# Side-chain changes in a minibinder against a Kocuria YlxR family protein

The target was a YlxR family protein from Kocuria.

Target sequence: MRGNYPNQGCVHFVEHVVRRTCIGCRTVDEPDHLLRLTLSAVETEPVVVVDEDRVLGGRGAWVHPDERCVQTAVKRGAFNRAFRRRVDATAAVHQIERVTRTAGTAQE

Starting binder sequence: SELRRRVYEEILSAVYSFKNGEIDFDEMLQEVSDVIIDALEESGDEEFSDRVFDVIFDVLEEQEEDVDVEIVREALEYLLLN

The two are predicted to dock like this:
Amino acid sequence: MRGNYPNQGCVHFVEHVVRRTCIGCRTVDEPDHLLRLTLSAVETEPVVVVDEDRVLGGRGAWVHPDERCVQTAVKRGAFNRAFRRRVDATAAVHQIERVTRTAGTAQE
Amino acid sequence: SELRRRVYEEILSAVYSFKNGEIDFDEMLQEVSDVIIDALEESGDEEFSDRVFDVIFDVLEEQEEDVDVEIVREALEYLLLN
Repeated sequence: MRGNYPNQGCVHFVEHVVRRTCIGCRTVDEPDHLLRLTLSAVETEPVVVVDEDRVLGGRGAWVHPDERCVQTAVKRGAFNRAFRRRVDATAAVHQIERVTRTAGTAQE
Repeated sequence: SELRRRVYEEILSAVYSFKNGEIDFDEMLQEVSDVIIDALEESGDEEFSDRVFDVIFDVLEEQEEDVDVEIVREALEYLLLN
């Protein structure tokens, strides 16, 4: 008869939770709440793309699919900071706006 | 080098601006980022740029609102020697 495990793994089962900071609002969140951004592999210039399926390699950055976070990131130059170089984020901003519109069309 | 000395001086200037209340902490981090990126654009030295980013942001974010200019200065002097 095996003894009881009185605290049922609470102390010994610390999860390694992956956390990411939104480059817009600077709030830490879980990856499931954020969009992954990376640099295009096919462009000779550093162009930011949205990695919707999280399958692209390279350095990543993360942003809430939220107009406020995206606008803040644009205003503050947060894309350059995240990728440590001058980048073109125009396509990614448009892509995020499309995703946000799809997700947010219900409320009126 | 002259570029590295300029990076040194401009990063310290951003830290002083924060300590003087002219900019907030995130604005200071953004300014520091801009300095390093401008230097990267000028030199093309990606390894140096990444090393400066790693060391300086680690120092600044550990200290947060209590940034000690002398600790930052020491880190920058280390980077110039390596």

All structures and effects described here were predicted by computation, and none was measured.

## Ile53 and Ala54

Isoleucine in place of Phe53, with alanine in place of Asp54, was predicted to be very harmful to binding. Both positions lay in binder helix 3, facing target Arg84. Ile53 still touched that arginine, along with target Arg81, but alanine could not keep the Asp54 salt bridge. The binder also shifted, and its Asp26 lost a salt bridge to target Arg81. New contacts elsewhere apparently did not compensate.

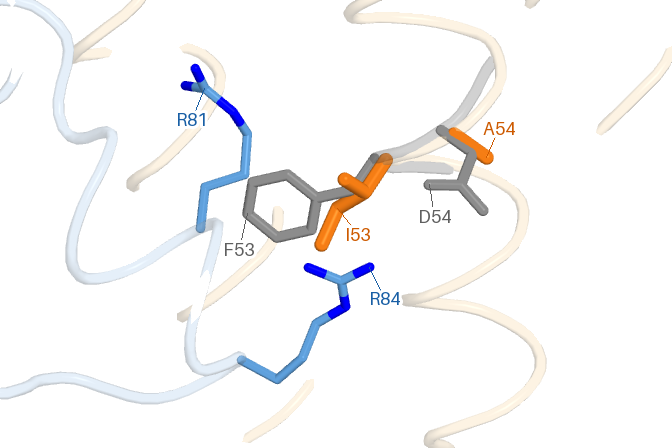
Ile53 and Ala54 near target Arg81 and Arg84, with old side chains gray, new ones orange and target residues blue. Only one of the repeated predictions is pictured each time, with dashes for its possible hydrogen bonds; the text goes by what most predictions agree on, which may be fewer bonds.

## Gln26, Met29, His53 and Arg54

Glutamine in place of Asp26, methionine in place of Leu29, histidine in place of Phe53 and arginine in place of Asp54 made the predicted interaction much weaker than the parent sequence's. The variant could not be placed reliably on the target. The aspartates had paired with target Arg76, Arg81 and Arg84, so removing them and adding a positive charge probably mismatched this basic surface.

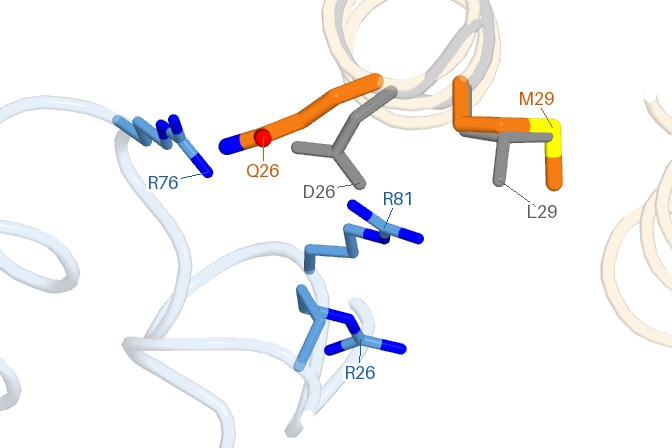
Gln26 and Met29, overlaid on the earlier pose, near target Arg26, Arg76 and Arg81.

## Ile40, Ile41, Ser46 and Tyr53

Isoleucine in place of both Leu40 and Glu41, serine in place of Glu46 and tyrosine in place of Phe53 gave a large loss in predicted binding. No dependable pose emerged. The original residues had contacted the target loop from Arg84 to Arg86, with Glu46 forming a salt bridge to Arg85. Losing acidic groups beside this loop may have contributed.

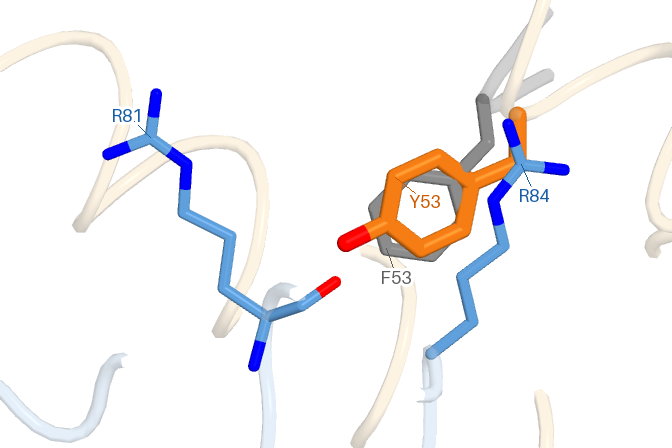
Tyr53, overlaid on the earlier pose, near target Arg81 and Arg84.

## Asn38 and Leu53

Asparagine in place of Asp38, with leucine in place of Phe53, presumably made the binder far inferior to the parent sequence in predicted binding. Its position on the target was uncertain. Asparagine lacked the charge that had paired Asp38 with target Arg86, and leucine lacked the flat ring that had rested against target Arg84. Either loss could have mattered.

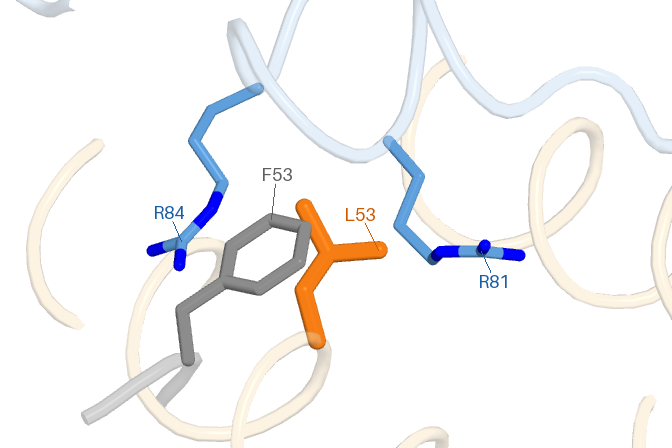
Leu53 near target Arg81 and Arg84.

## Pro26 and His41

With proline in place of Asp26 and histidine in place of Glu41, the predicted strength of binding shrank sharply, and no binding arrangement was convincing. In binder helix 2, Asp26 had bridged to target Arg76 and Arg81, and Glu41 had lain against target Arg86. Both charges were gone, and proline may also have disturbed the helix.

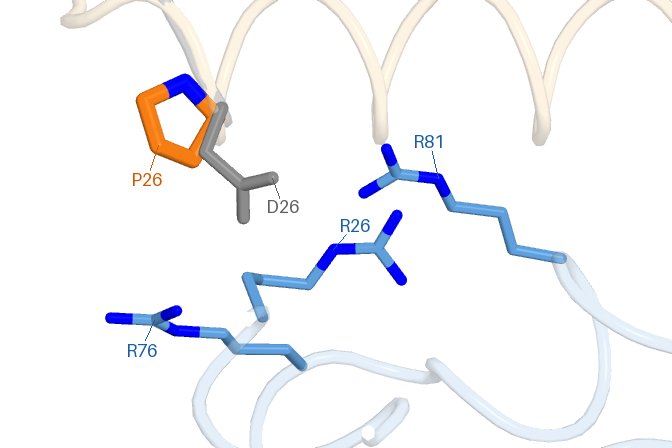
Pro26, overlaid on the earlier pose, near target Arg26, Arg76 and Arg81.

## Ile30, Lys37, Glu50 and Lys61

Isoleucine in place of Gln30, lysine in place of Ile37, glutamate in place of Asp50 and lysine in place of Glu61 seemed to hurt predicted binding greatly. The pose was unresolved. Ile37 had sat against target Asn80, Arg84 and Arg85, and Glu61 near target Arg81, so both lysines probably met repulsion. Isoleucine also could not reproduce the side-chain hydrogen bonding of Gln30 to the target backbone.

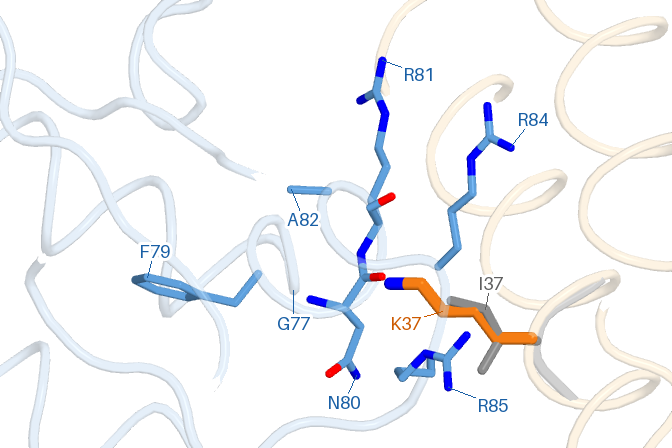
Lys37, overlaid on the earlier pose, near target Asn80, Arg81, Arg84 and Arg85.

## Ala30, Asn34, Ser50 and Asp61

Alanine in place of Gln30, asparagine in place of Asp34, serine in place of Asp50 and aspartate in place of Glu61 were together predicted to benefit binding. The binder shifted, and the backbone of Ala30 hydrogen-bonded to that of target Arg76, perhaps because the small side chain allowed a close approach. Asp61 formed salt bridges with target Arg26 and Arg81, where glutamate had only grazed Arg81. Ser50 replaced the salt bridge to target Arg84 with a hydrogen bond, while Asn34 made only marginal contact.

Elsewhere, binder Asp24 gained a salt bridge to target Lys75, whereas binder Asp26 and Ser33 lost hold of target Arg81, and Ile37 of target Arg84. No single change could be credited, and the variant became the parent sequence.

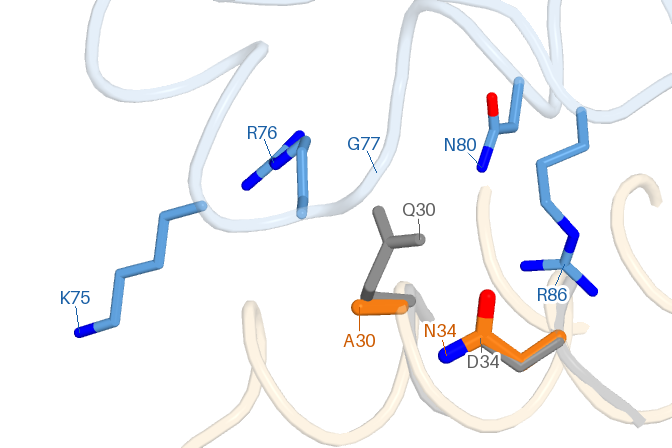
Ala30 and Asn34, with the old binder overlaid on the new pose, near target Lys75, Arg76, Gly77, Asn80 and Arg86.

## His29 and Asn66

Histidine in place of Leu29, with asparagine in place of Asp66, made the predicted interaction weaker. Leu29 had rested against target Arg76, whereas the more polar histidine only brushed it and Arg81. Position 66, in a binder loop, had no lasting target contact in either form. Poorer packing at 29 was therefore a plausible but unisolated cause.

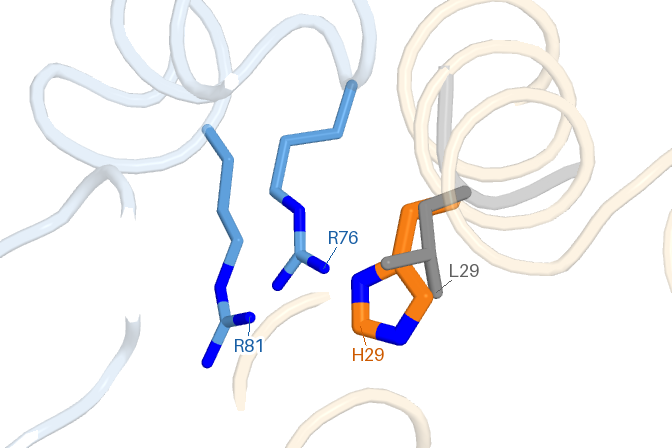
His29 near target Arg76 and Arg81.

## Leu14 and Ile59

Leucine in place of Ala14, with isoleucine in place of Val59, gave a gain in predicted binding. Neither position, in binder helices 1 and 3 respectively, contacted the target steadily before or after. Binder Ile37 regained contact with target Arg84, while Glu27 lost contact with target Lys75. The larger hydrophobic side chains may have firmed up the binder's fold, but the contacts did not explain the gain. This variant became the parent sequence.

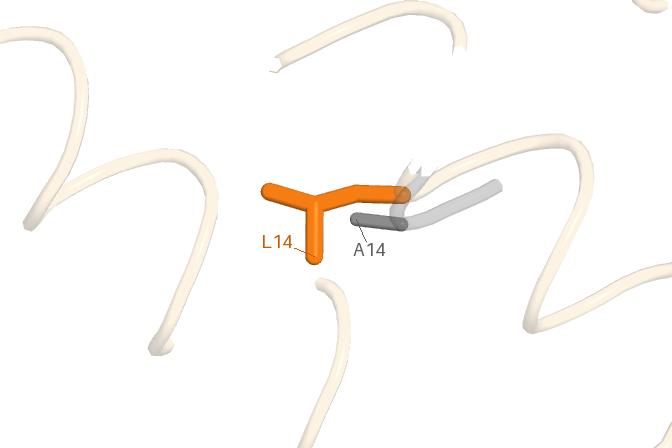
Leu14, with no target residue close enough to be drawn.

## Phe8, Asn30, Gly40 and Glu61

Phenylalanine in place of Tyr8, asparagine in place of Ala30, glycine in place of Leu40 and glutamate in place of Asp61 presumably left predicted binding far inferior to the parent sequence's. Glu61 kept the salt bridges to target Arg26 and Arg81, and position 8 stayed clear of the target. However, Asn30 lost the backbone hydrogen bond to target Arg76, and binder Asp24 no longer paired with target Lys75. Glycine gave up a faint contact with target Arg84 and may have loosened helix 2.

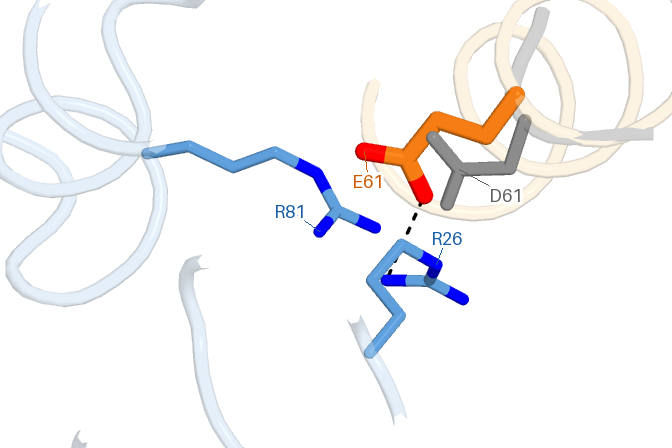
Glu61, with the old binder overlaid on the new pose, near target Arg26 and Arg81.

## Arg50 and Ile57

With arginine in place of Ser50 and isoleucine in place of Phe57, predicted binding fell steeply, and the binder had no trustworthy placement. Ser50 had hydrogen-bonded to target Arg84, which would probably repel another arginine. Isoleucine also removed the ring that had lain against target Arg81.

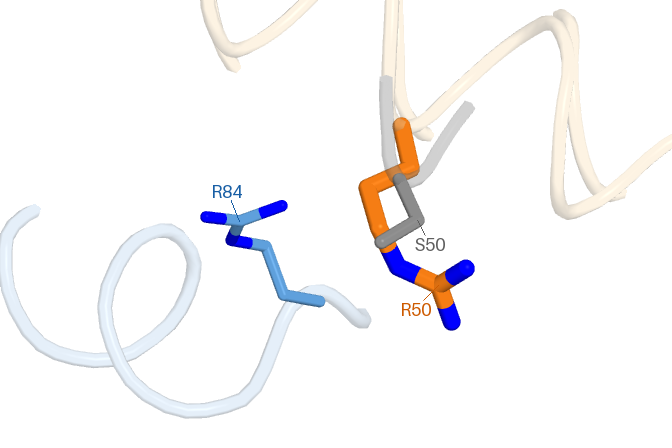
Arg50 near target Arg84.

## Ile29 and Leu57

Isoleucine in place of Leu29, with leucine in place of Phe57, seemed to hurt predicted binding severely. The new residues still touched target Arg76 and Arg81, respectively, and binder Phe25 and Asn34 even gained contacts. The contacts therefore did not account for the loss, although an aromatic face at 57 may suit arginine better than an aliphatic side chain does.

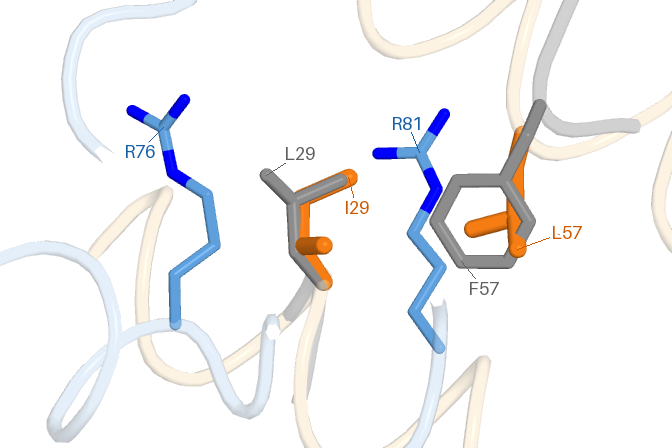
Ile29 and Leu57 near target Arg76 and Arg81.

## Asn30 and Phe37

Asparagine in place of Ala30, with phenylalanine in place of Ile37, was predicted to be very harmful to binding. Asn30 kept the backbone hydrogen bond to target Arg76. Phe37 touched target Asn80, Arg84 and Arg85 as isoleucine had, but no longer Arg86, and binder Asp61 lost its salt bridge to target Arg26. The bulkier side chains may have altered how helix 2 sat.

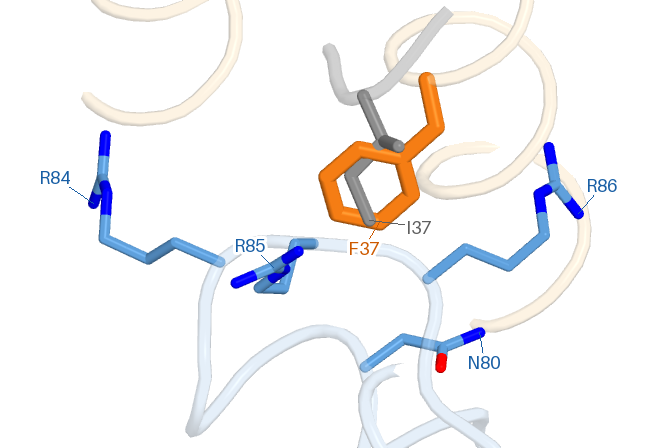
Phe37 near target Asn80, Arg84, Arg85 and Arg86.

## Asn30, Phe37, Glu61 and Glu71

Asparagine in place of Ala30, phenylalanine in place of Ile37, glutamate in place of Asp61 and glutamate in place of Ile71 made the predicted interaction much weaker. Phe37 retained the parent's contacts, but Asn30 lost the backbone hydrogen bond to target Arg76. Glu61 touched target Arg26 but formed a salt bridge only with Arg81. Glu71, away from the interface in binder helix 4, may have affected the fold.

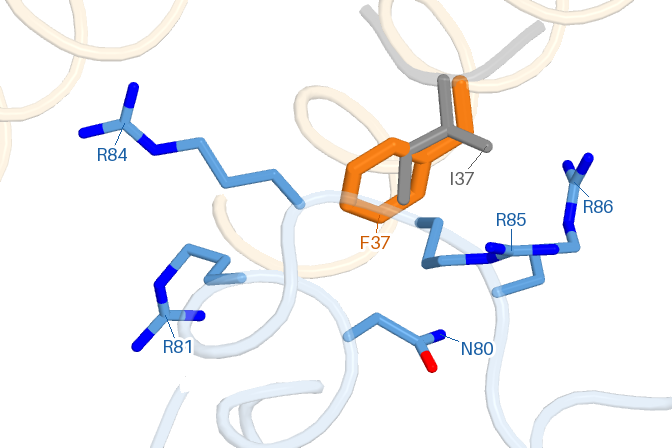
Phe37 near target Asn80, Arg81, Arg84, Arg85 and Arg86.

## Ser24, Gln30, Arg31 and Phe61

Serine in place of Asp24, glutamine in place of Ala30, arginine in place of Glu31 and phenylalanine in place of Asp61 gave a large loss in predicted binding. Gln30 kept the backbone hydrogen bond to target Arg76 and added one to the backbone of target Val74, while Arg31 made no stable contact. Ser24 and Phe61, however, gave up the salt bridges to target Lys75, Arg26 and Arg81. Phe61 still touched both arginines, which suggested that contact alone could not replace charge.

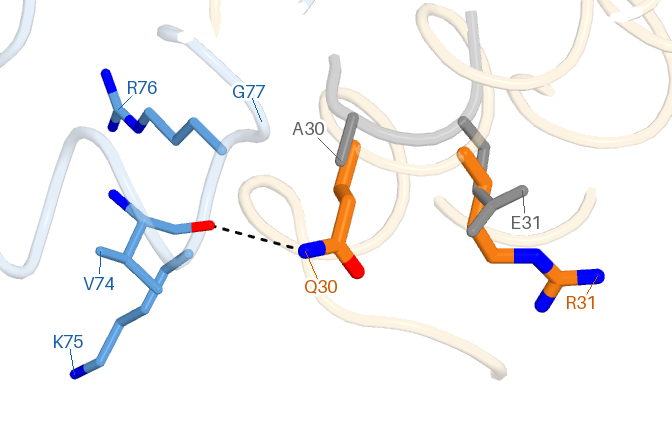
Gln30 and Arg31 near target Val74, Lys75, Arg76 and Gly77.

## Leu38 and Val50

Leucine in place of Asp38, with valine in place of Ser50, presumably made predicted binding inferior to the parent sequence's. The salt bridge to target Arg86 dwindled to a light touch, and the hydrogen bond to target Arg84 became a nonpolar contact. Binder Ile37 also lost contact with Arg84. These positions appeared to need polar partners for the arginines.

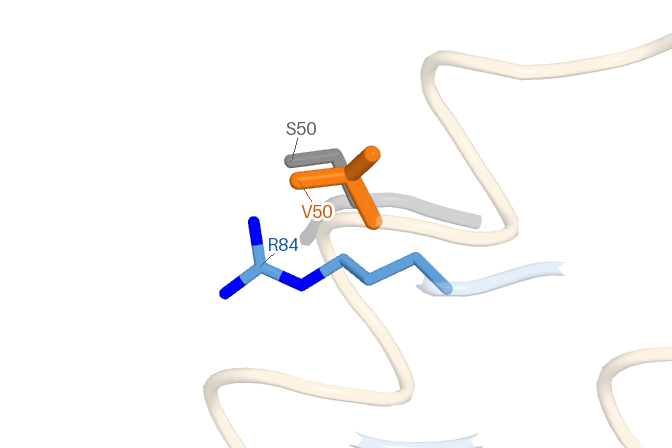
Val50 near target Arg84.

## The final design and the target's preferences

The best design carried Leu14, Ala30, Asn34, Ser50, Ile59 and Asp61. It was predicted to bind far better than the starting sequence, with a confidently modelled interface.

Final binder sequence: SELRRRVYEEILSLVYSFKNGEIDFDEMLAEVSNVIIDALEESGDEEFSSRVFDVIFDILDEQEEDVDVEIVREALEYLLLN

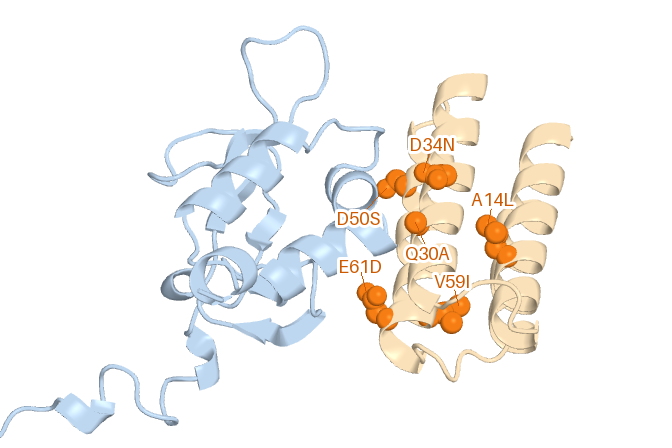
The final complex, with the target pale blue, the binder pale orange and side chains that differ from the start as orange spheres.

The predictions favored an acidic binder surface against this arginine-rich site. Binder Asp24 paired with target Lys75, Asp26 with Arg76, Asp38 and Glu41 with Arg86, Asp54 with Arg84, and Asp61 with Arg26 and Arg81. At binder position 50, a small hydrogen-bonding serine sufficed beside target Arg84.

Between these polar contacts, the predictions favored leucine at binder position 29 and a small alanine at 30 against target Arg76, and isoleucine at 37 against target Asn80 and the Arg84 to Arg86 loop. They also favored aromatic rings on the binder, with Phe53 against target Arg81 and Arg84 and Phe57 against Arg81.

Predicted binding fell in variants that added positive charge at the interface, neutralized the aspartates retained in the final salt bridges, replaced Phe53 or Phe57, or enlarged Ala30. Because every variant combined changes, these preferences remained inferences about individual positions.